# Fitting a helical minibinder to an avidin-family protein

The target is an avidin-family protein from Pseudoalteromonas luteoviolacea, or possibly one domain of it: MIHKVSTLAALFLGATLSFNAAATKTHYCFGKVSNVHLTKNGSVSASFSGIGSTPLSVTNSVVCSLQGGSDGHTSEYCHAMYSALLLGLSTQNTVTMWFKNNESSCPTGDWTSLVSKGLYHFRIVKA

The starting design is a minibinder of 77 residues: NNSENMTPEERARKKKILSLARQALIMVQRLIAFVEAEVARKGPEADDAEENAKLLVLLRANAQLYKDTIAELEAQL

The predicted pose of the binder on its target:
């Protein structure tokens, strides 16, 4: 449980100043699944075409391992994610991914590990 | 009801989506059960108790979306 609030506020006649202690941020990132692949080692990777104001635009990026992994990404979690990604690919509905990290924006790039970016939830948004 | 006017290609696509939604529901329900067991094992004082409670809310919302999708497609097919 992180309870660190540091507020230095200057109101009236000035700018409002607020401080946040070193804290993770939650990013809600939107995209459509453009491919999903599974390697023989059980690694699940996907590509997303980002949409909207907070786009998820990554290619060939590791989502999880069906054998399980570190950082709380269990085999059970990965089976649920893999099934949801296949559904997202087939429906082409917008998907949302939640990330907790210290970065200013949603993940981008090729061959990225979404696990290392703090991915913790995935949702298909009904069109 | 659009089932009488559906093309064979459209019907096949919806049957595939229905199958994938059923699988997604099974898998998310297993994950929910896993997280519930972990919450029960760790108790209310665990460092991650609040985070797991929020996760369960999100996972149950996913499960409900899959259930609604399944019901909608079953009515169409």
């Amino acid at each position: 449980m992180i309870h660190k609030v540091s507020t230095l506020a200057a109101l009236f006649l000035g700018a409002t100043l607020s401080f946040n202690a070193a804290a993770t941020k939650t990013h809600y990132c939107f995209g459509k699944v453009s491919n999903v692949h599974l390697t023989k080692n059980g690694s699940v990777s996907a590509s997303f075409s980002g949409i909207g104001s907070t786009p998820l635009s990554v290619t060939n990026s590791v989502v999880c391992s069906l054998q399980g992994g570190s950082d709380g990404h269990t085999s059970e979690y990965c089976h649920a994610m893999y099934s949801a990604l296949l559904l997202g690919l087939s429906t082409q509905n917008t998907v949302t991914m939640w990330f907790k990290n210290n970065e200013s924006s949603c993940p981008t790039g090729d061959w990225t590990s979404l696990v290392s970016k703090g991915l913790y939830h995935f949702r298909i948004v009904k069109a | 009801n659009n089932s009488e006017n559906m093309t064979p290609e459209e019907r096949a696509r919806k049957k595939k989506i229905l199958s994938l939604a059923r699988q997604a529901l099974i898998m998310v329900q297993r994950l929910i059960a896993f997280v519930e067991a972990e919450v029960a094992r760790k108790g209310p004082e665990a460092d991650d108790a609040e985070e797991n409670a929020k996760l369960l809310v999100l996972l149950r919302a996913n499960a409900q979306l899959y259930k609604d999708t399944i019901a909608e497609l079953e009515a169409q097919l």

The site has two parts. A target helix, running through Glu76 to Thr91, faces the binder's first helix. Beside it, target strands carrying Trp98, Lys100 and Tyr120 through Val125 meet the binder's second helix.

Every structure and every verdict on binding here comes from computation, not from experiment. Each variant is made from the running best, initially the starting design, and compared with it.

## Along the target helix

I17Y is strongly disfavored by the calculation. In the binder's first helix, Ile17 rests against the target's Thr91, but with tyrosine there the binder cannot be placed reliably. A compact branched side chain probably suits this end of the target helix better than a long aromatic one.

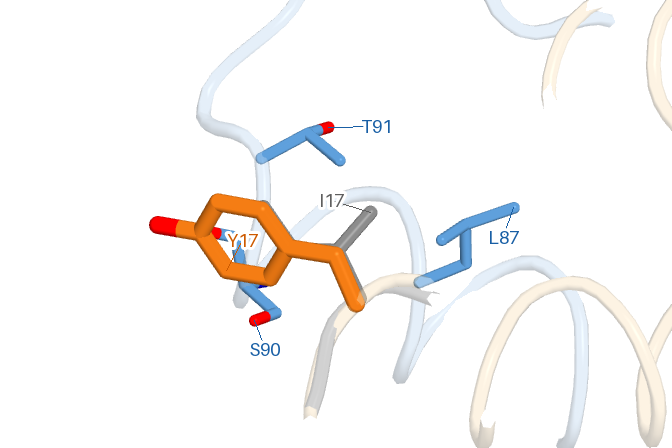
I17Y laid onto the earlier pose, with the old side chain gray, the new one orange, and target residues Leu87, Ser90 and Thr91 blue. Only one of the repeated predictions is pictured each time, with dashes for its possible hydrogen bonds; only those that persist from model to model count as bonds in the text.

A21M is also disfavored by a wide margin. One turn along the binder helix, Ala21 lies against the target's Leu87, and the methionine variant has no dependable bound structure. Both side chains are nonpolar, so size is the likely problem: helices that approach closely leave room for little more than a methyl group.

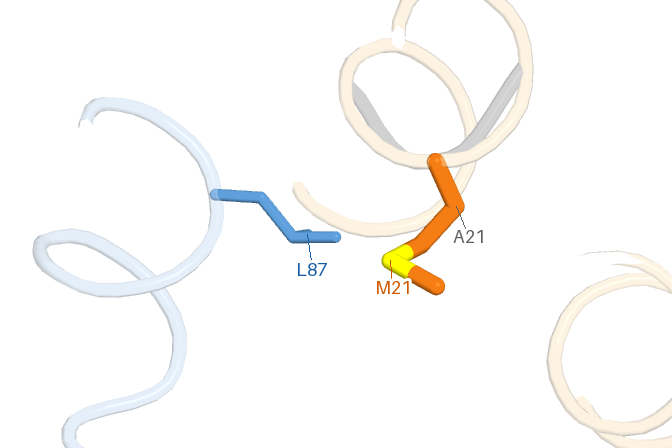
A21M overlaid on the earlier pose, beside target Leu87.

With M27Q, the calculation has no real preference. Glutamine lies against the target's His79, Ala80 and Ser83, just as the binder's Met27 does. The side chains have similar reach, and this partly polar surface seems to accept either. Methionine stays.

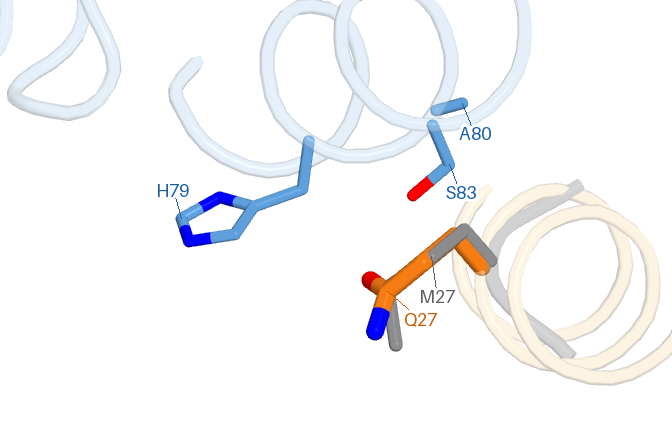
M27Q with target residues His79, Ala80 and Ser83.

A21L is heavily disfavored. The fit of the binder's Ala21 against target Leu87 gives way to an uncertain complex. Leucines often pack well together, but here the added bulk presumably pushes the helices apart, as methionine's may have done.

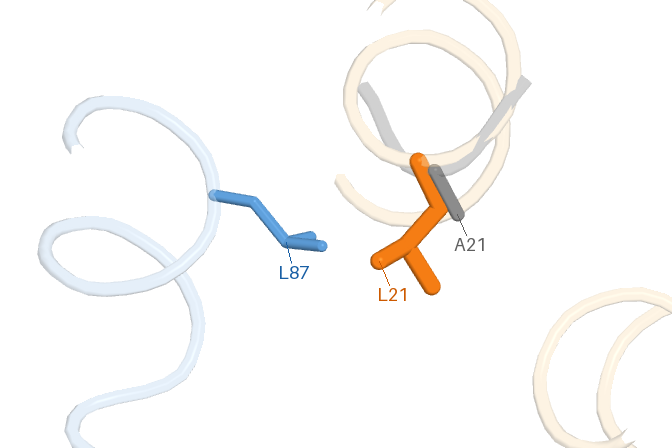
A21L laid onto the earlier pose, next to target Leu87.

F34Y comes out about even. The binder's Phe34, late in the first helix, covers the target's Thr74 and Glu76, and tyrosine does the same. The shared ring appears to supply the contact, with little added by the hydroxyl, so the running best keeps phenylalanine.

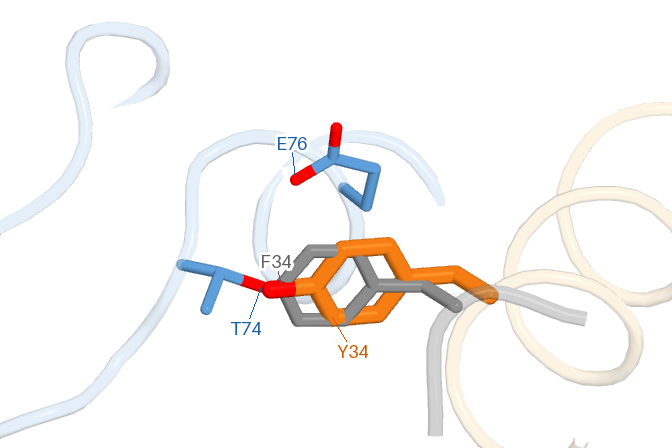
F34Y with target residues Thr74 and Glu76.

## The strand edge and the surface around target Leu87

The calculation strongly disfavors N62S. From the binder's second helix, Asn62 forms a hydrogen bond to the backbone of the target's Phe122. With serine, the model settles on no trustworthy arrangement. Serine can form hydrogen bonds too, but it is probably too short to reach the strand.

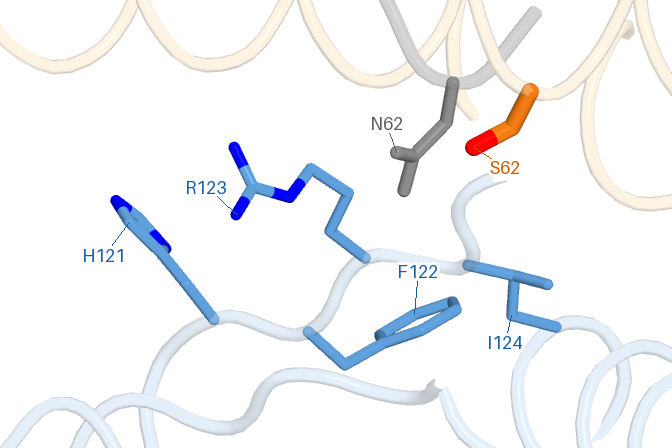
N62S beside the target stretch from His121 to Ile124.

Y66W is sharply disfavored as well. The binder's Tyr66 reaches from the second helix to target Leu87, whereas the tryptophan variant's position on the target is in doubt. Its larger double ring may not fit a space shared with Leu20 and Ala21 of the binder.

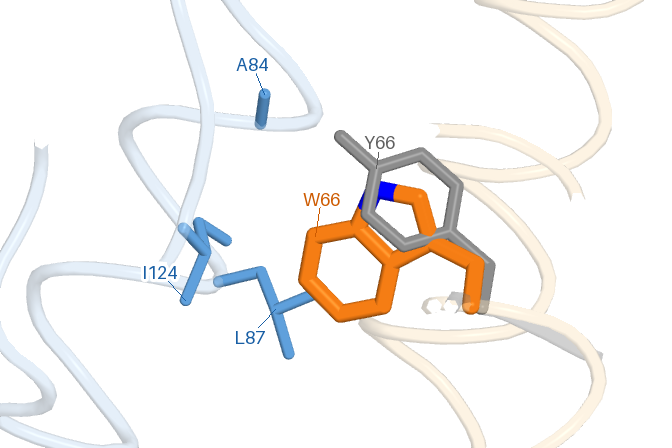
Y66W overlaid on the earlier pose, with target Ala84, Leu87 and Ile124.

For A21R, the calculation is strongly unfavorable. No reliable contact replaces that between the binder's Ala21 and target Leu87. Arginine brings both length and charge to a nonpolar spot, though the methionine and leucine results suggest that bulk alone would be enough to spoil it.

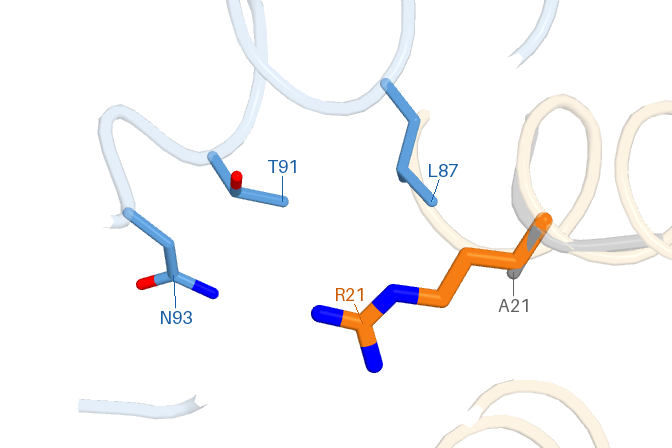
A21R laid onto the earlier pose, with target Leu87, Thr91 and Asn93.

## Toward the ends of the binder's second helix

L58K is disfavored by the calculation. The binder's Leu58 sits against the rings of the target's Trp98 and His121, and with lysine the bound geometry becomes unclear. A branched hydrocarbon likely covers these rings better than a flexible chain whose charged tip needs water. The nearby target Arg123 may also repel that charge.

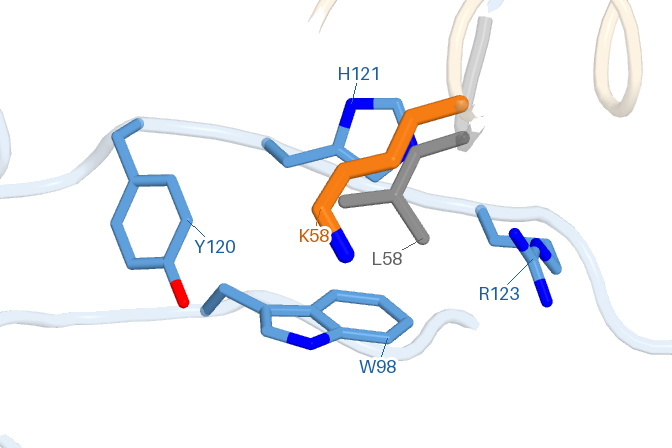
L58K among target residues Trp98, Tyr120, His121 and Arg123.

E72Y is disfavored, and by a large amount. Near the end of the binder, Glu72 forms a salt bridge with the target's Lys126. Neutral tyrosine cannot supply that charge pairing, which may be why the variant yields no convincing complex. The starting design remains the running best.

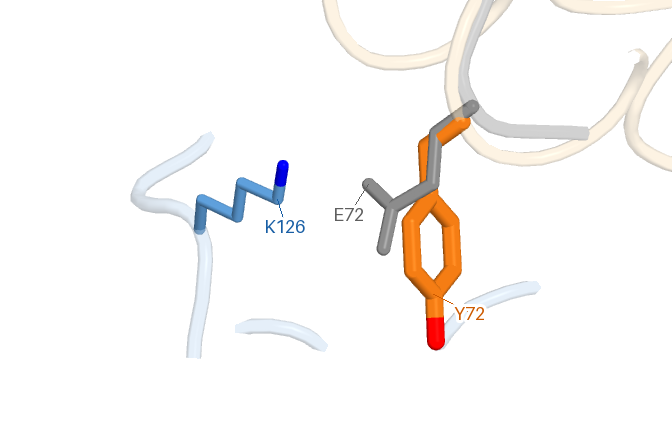
E72Y overlaid on the earlier pose, near target Lys126.

## The rim and face of the binder's first helix

K16M is favored by the calculation and becomes the running best. The binder's Lys16 only grazes the target's Ser90, and methionine does no more, so the contacts do not explain the gain. Removing a charge from a stretch of the binder rich in lysine and arginine might steady the helix, but that is conjecture.

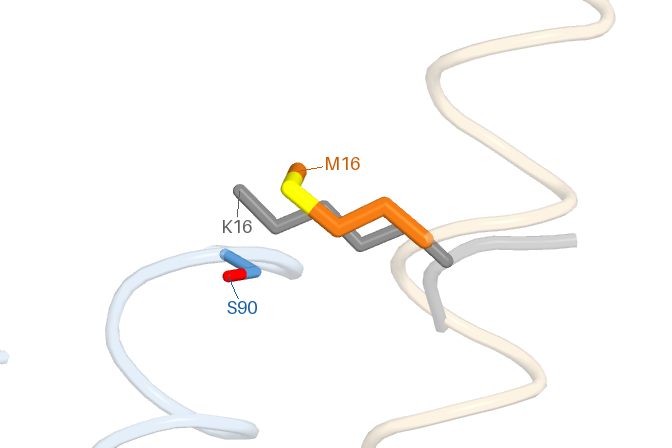
K16M beside target Ser90.

A21S, made with Met16 in place, is disfavored. Where the binder's alanine nestles against target Leu87, serine makes only glancing contact. It is small enough to preserve a modelled complex, but its polar hydroxyl is probably a poor partner for leucine. Taken together, the variants suggest that this position needs to be both small and nonpolar.

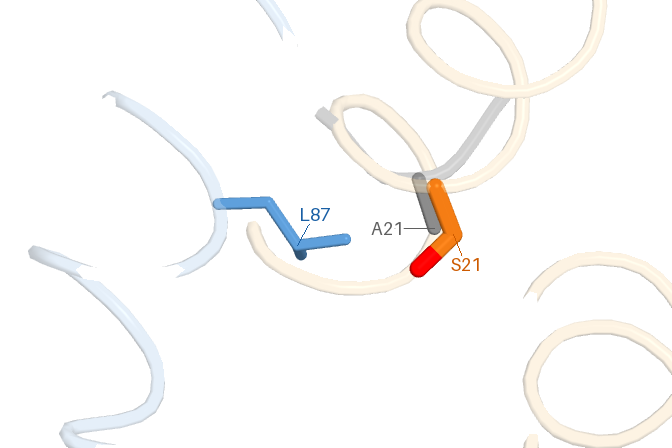
A21S next to target Leu87.

The calculation heavily disfavors L31K. The binder's Leu31 fits against the target's Glu76, Tyr77 and Ala80, while the lysine variant cannot be positioned with any assurance. Lysine could in principle pair with Glu76, but nonpolar packing against the tyrosine and alanine seems to matter more.

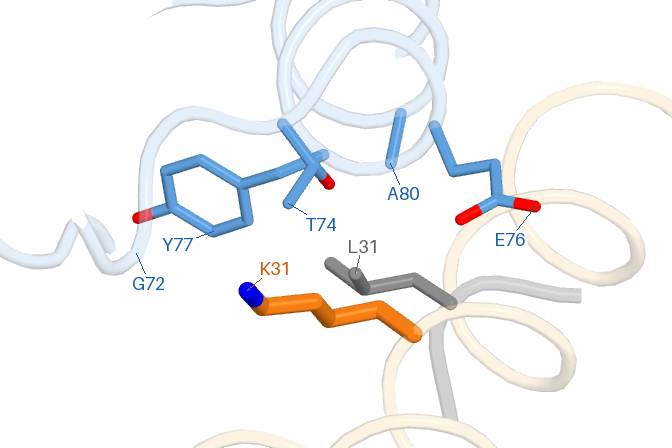
L31K with target residues Thr74, Glu76, Tyr77 and Ala80.

## Across the target strands

K54E is strongly favored, and it joins K16M in the running best. Lys54, in the binder's second helix, has no consistent partner on the target, whereas glutamate forms a salt bridge with target Lys100. Reversing the charge plausibly turns a repulsion into an attraction. The binder's Leu58 also regains the contact with target Trp98 seen in the starting design.

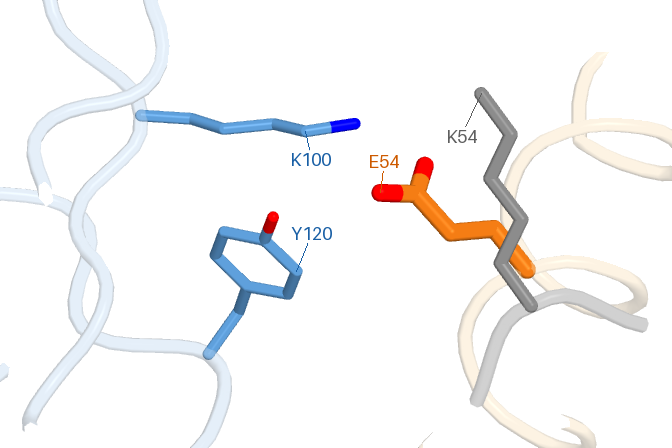
K54E with target residues Lys100 and Tyr120.

N62Y is disfavored by a wide margin. The binder gives up the asparagine that bonds to the backbone of target Phe122, and the resulting complex is too uncertain to interpret. A large, rigid ring probably cannot present its hydroxyl to the strand without crowding it.

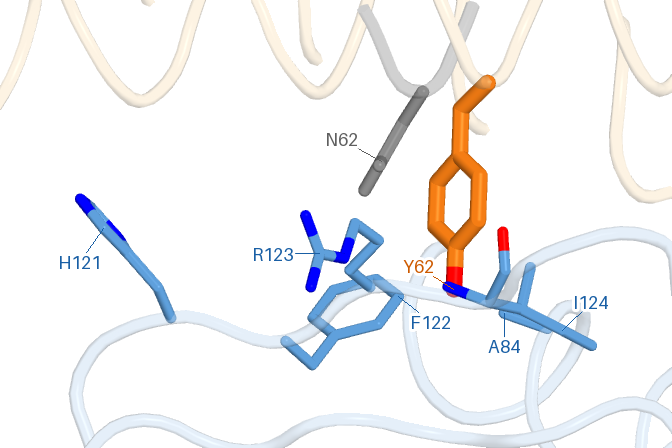
N62Y with target Ala84 and His121 through Ile124.

N62Q is neither favored nor disfavored. In place of asparagine's bond to target Phe122, glutamine bonds to the backbone of target Ile124 and lies against both that residue and Arg123. Set beside serine and tyrosine, this suggests that an amide able to reach the strand matters more than its exact backbone partner. The running best keeps Asn62.

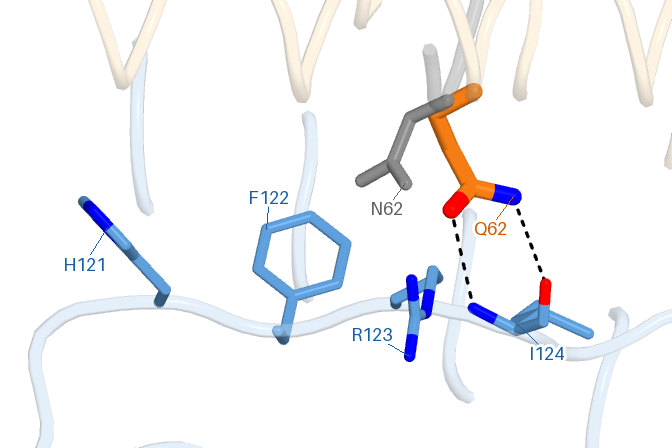
N62Q beside target residues His121, Phe122, Arg123 and Ile124.

The calculation favors L59Q, and the change is carried forward. The binder's Leu59 leans on target His121, while glutamine lies against target Phe122 and forms a hydrogen bond to its backbone. The binder's Asn62 loses its own bond to that residue.

Elsewhere, binder Ile17 gains contact with target Ser90, and binder Glu51 picks up a salt bridge with target Lys100 and packing against Tyr120. An amide can satisfy exposed backbone groups as leucine cannot, although the benefit may also come from these wider adjustments.

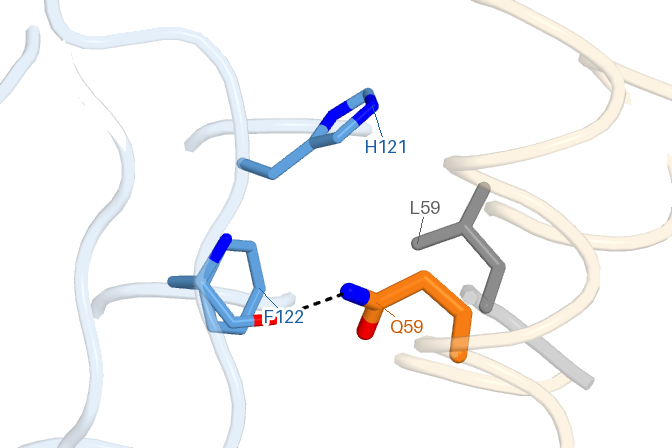
L59Q with target residues His121 and Phe122.

## The whole interface

The best design overall carries K16M/K54E/L59Q: NNSENMTPEERARKKMILSLARQALIMVQRLIAFVEAEVARKGPEADDAEENAELLVLQRANAQLYKDTIAELEAQL

The calculation strongly favors it over the start, and its interface is predicted with confidence. In this model, the binder's Glu54 forms a hydrogen bond with target His121, leaving the salt bridge with target Lys100 to Glu51. The binder's Gln59 and Asn62 bond to the target backbone at Phe122 and Ile124, respectively. On the other helix, binder Arg13 bonds to the backbone of target Ser90.

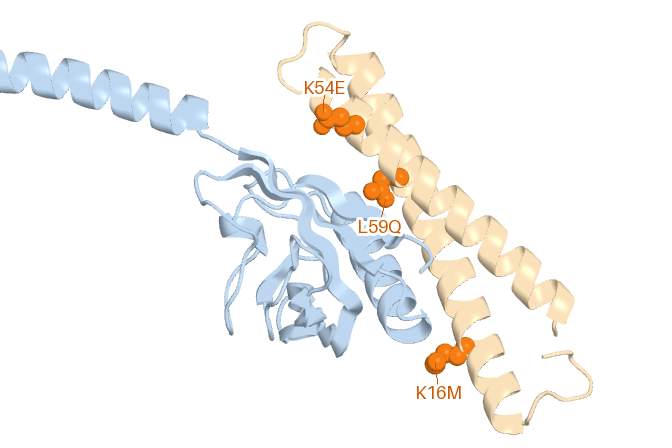
The final complex, with the target pale blue, the binder pale orange, and the side chains changed by K16M/K54E/L59Q as orange spheres.

## What this target wants from a binder

Along the target helix, the predictions favor closely sized, largely nonpolar side chains: the binder's Ile17 against target Thr91, Ala21 and Tyr66 against target Leu87, and Leu31 against target Tyr77 and Ala80. The evidence is fullest for binder position 21, where alanine beats every alternative tried. There is more freedom at position 27, which accepts methionine or glutamine, and at 34, which accepts phenylalanine or tyrosine. At position 16 on the rim, methionine is preferred to lysine for reasons the contacts leave open.

Along the target strands, the predictions favor amides at binder positions 59 and 62 that reach the backbone, with leucine at 58 covering target Trp98 and His121. They also favor acidic side chains at both ends of this patch, with the binder's Glu54 joining Glu51 near target Lys100, and Glu72 facing target Lys126.

The binder choices to avoid, by these predictions, are extra bulk at 17, 21 and 66, a polar group at 21, lysine at 31, 54 or 58, a short or aromatic side chain at 62, and trading the charge at 72 for a ring.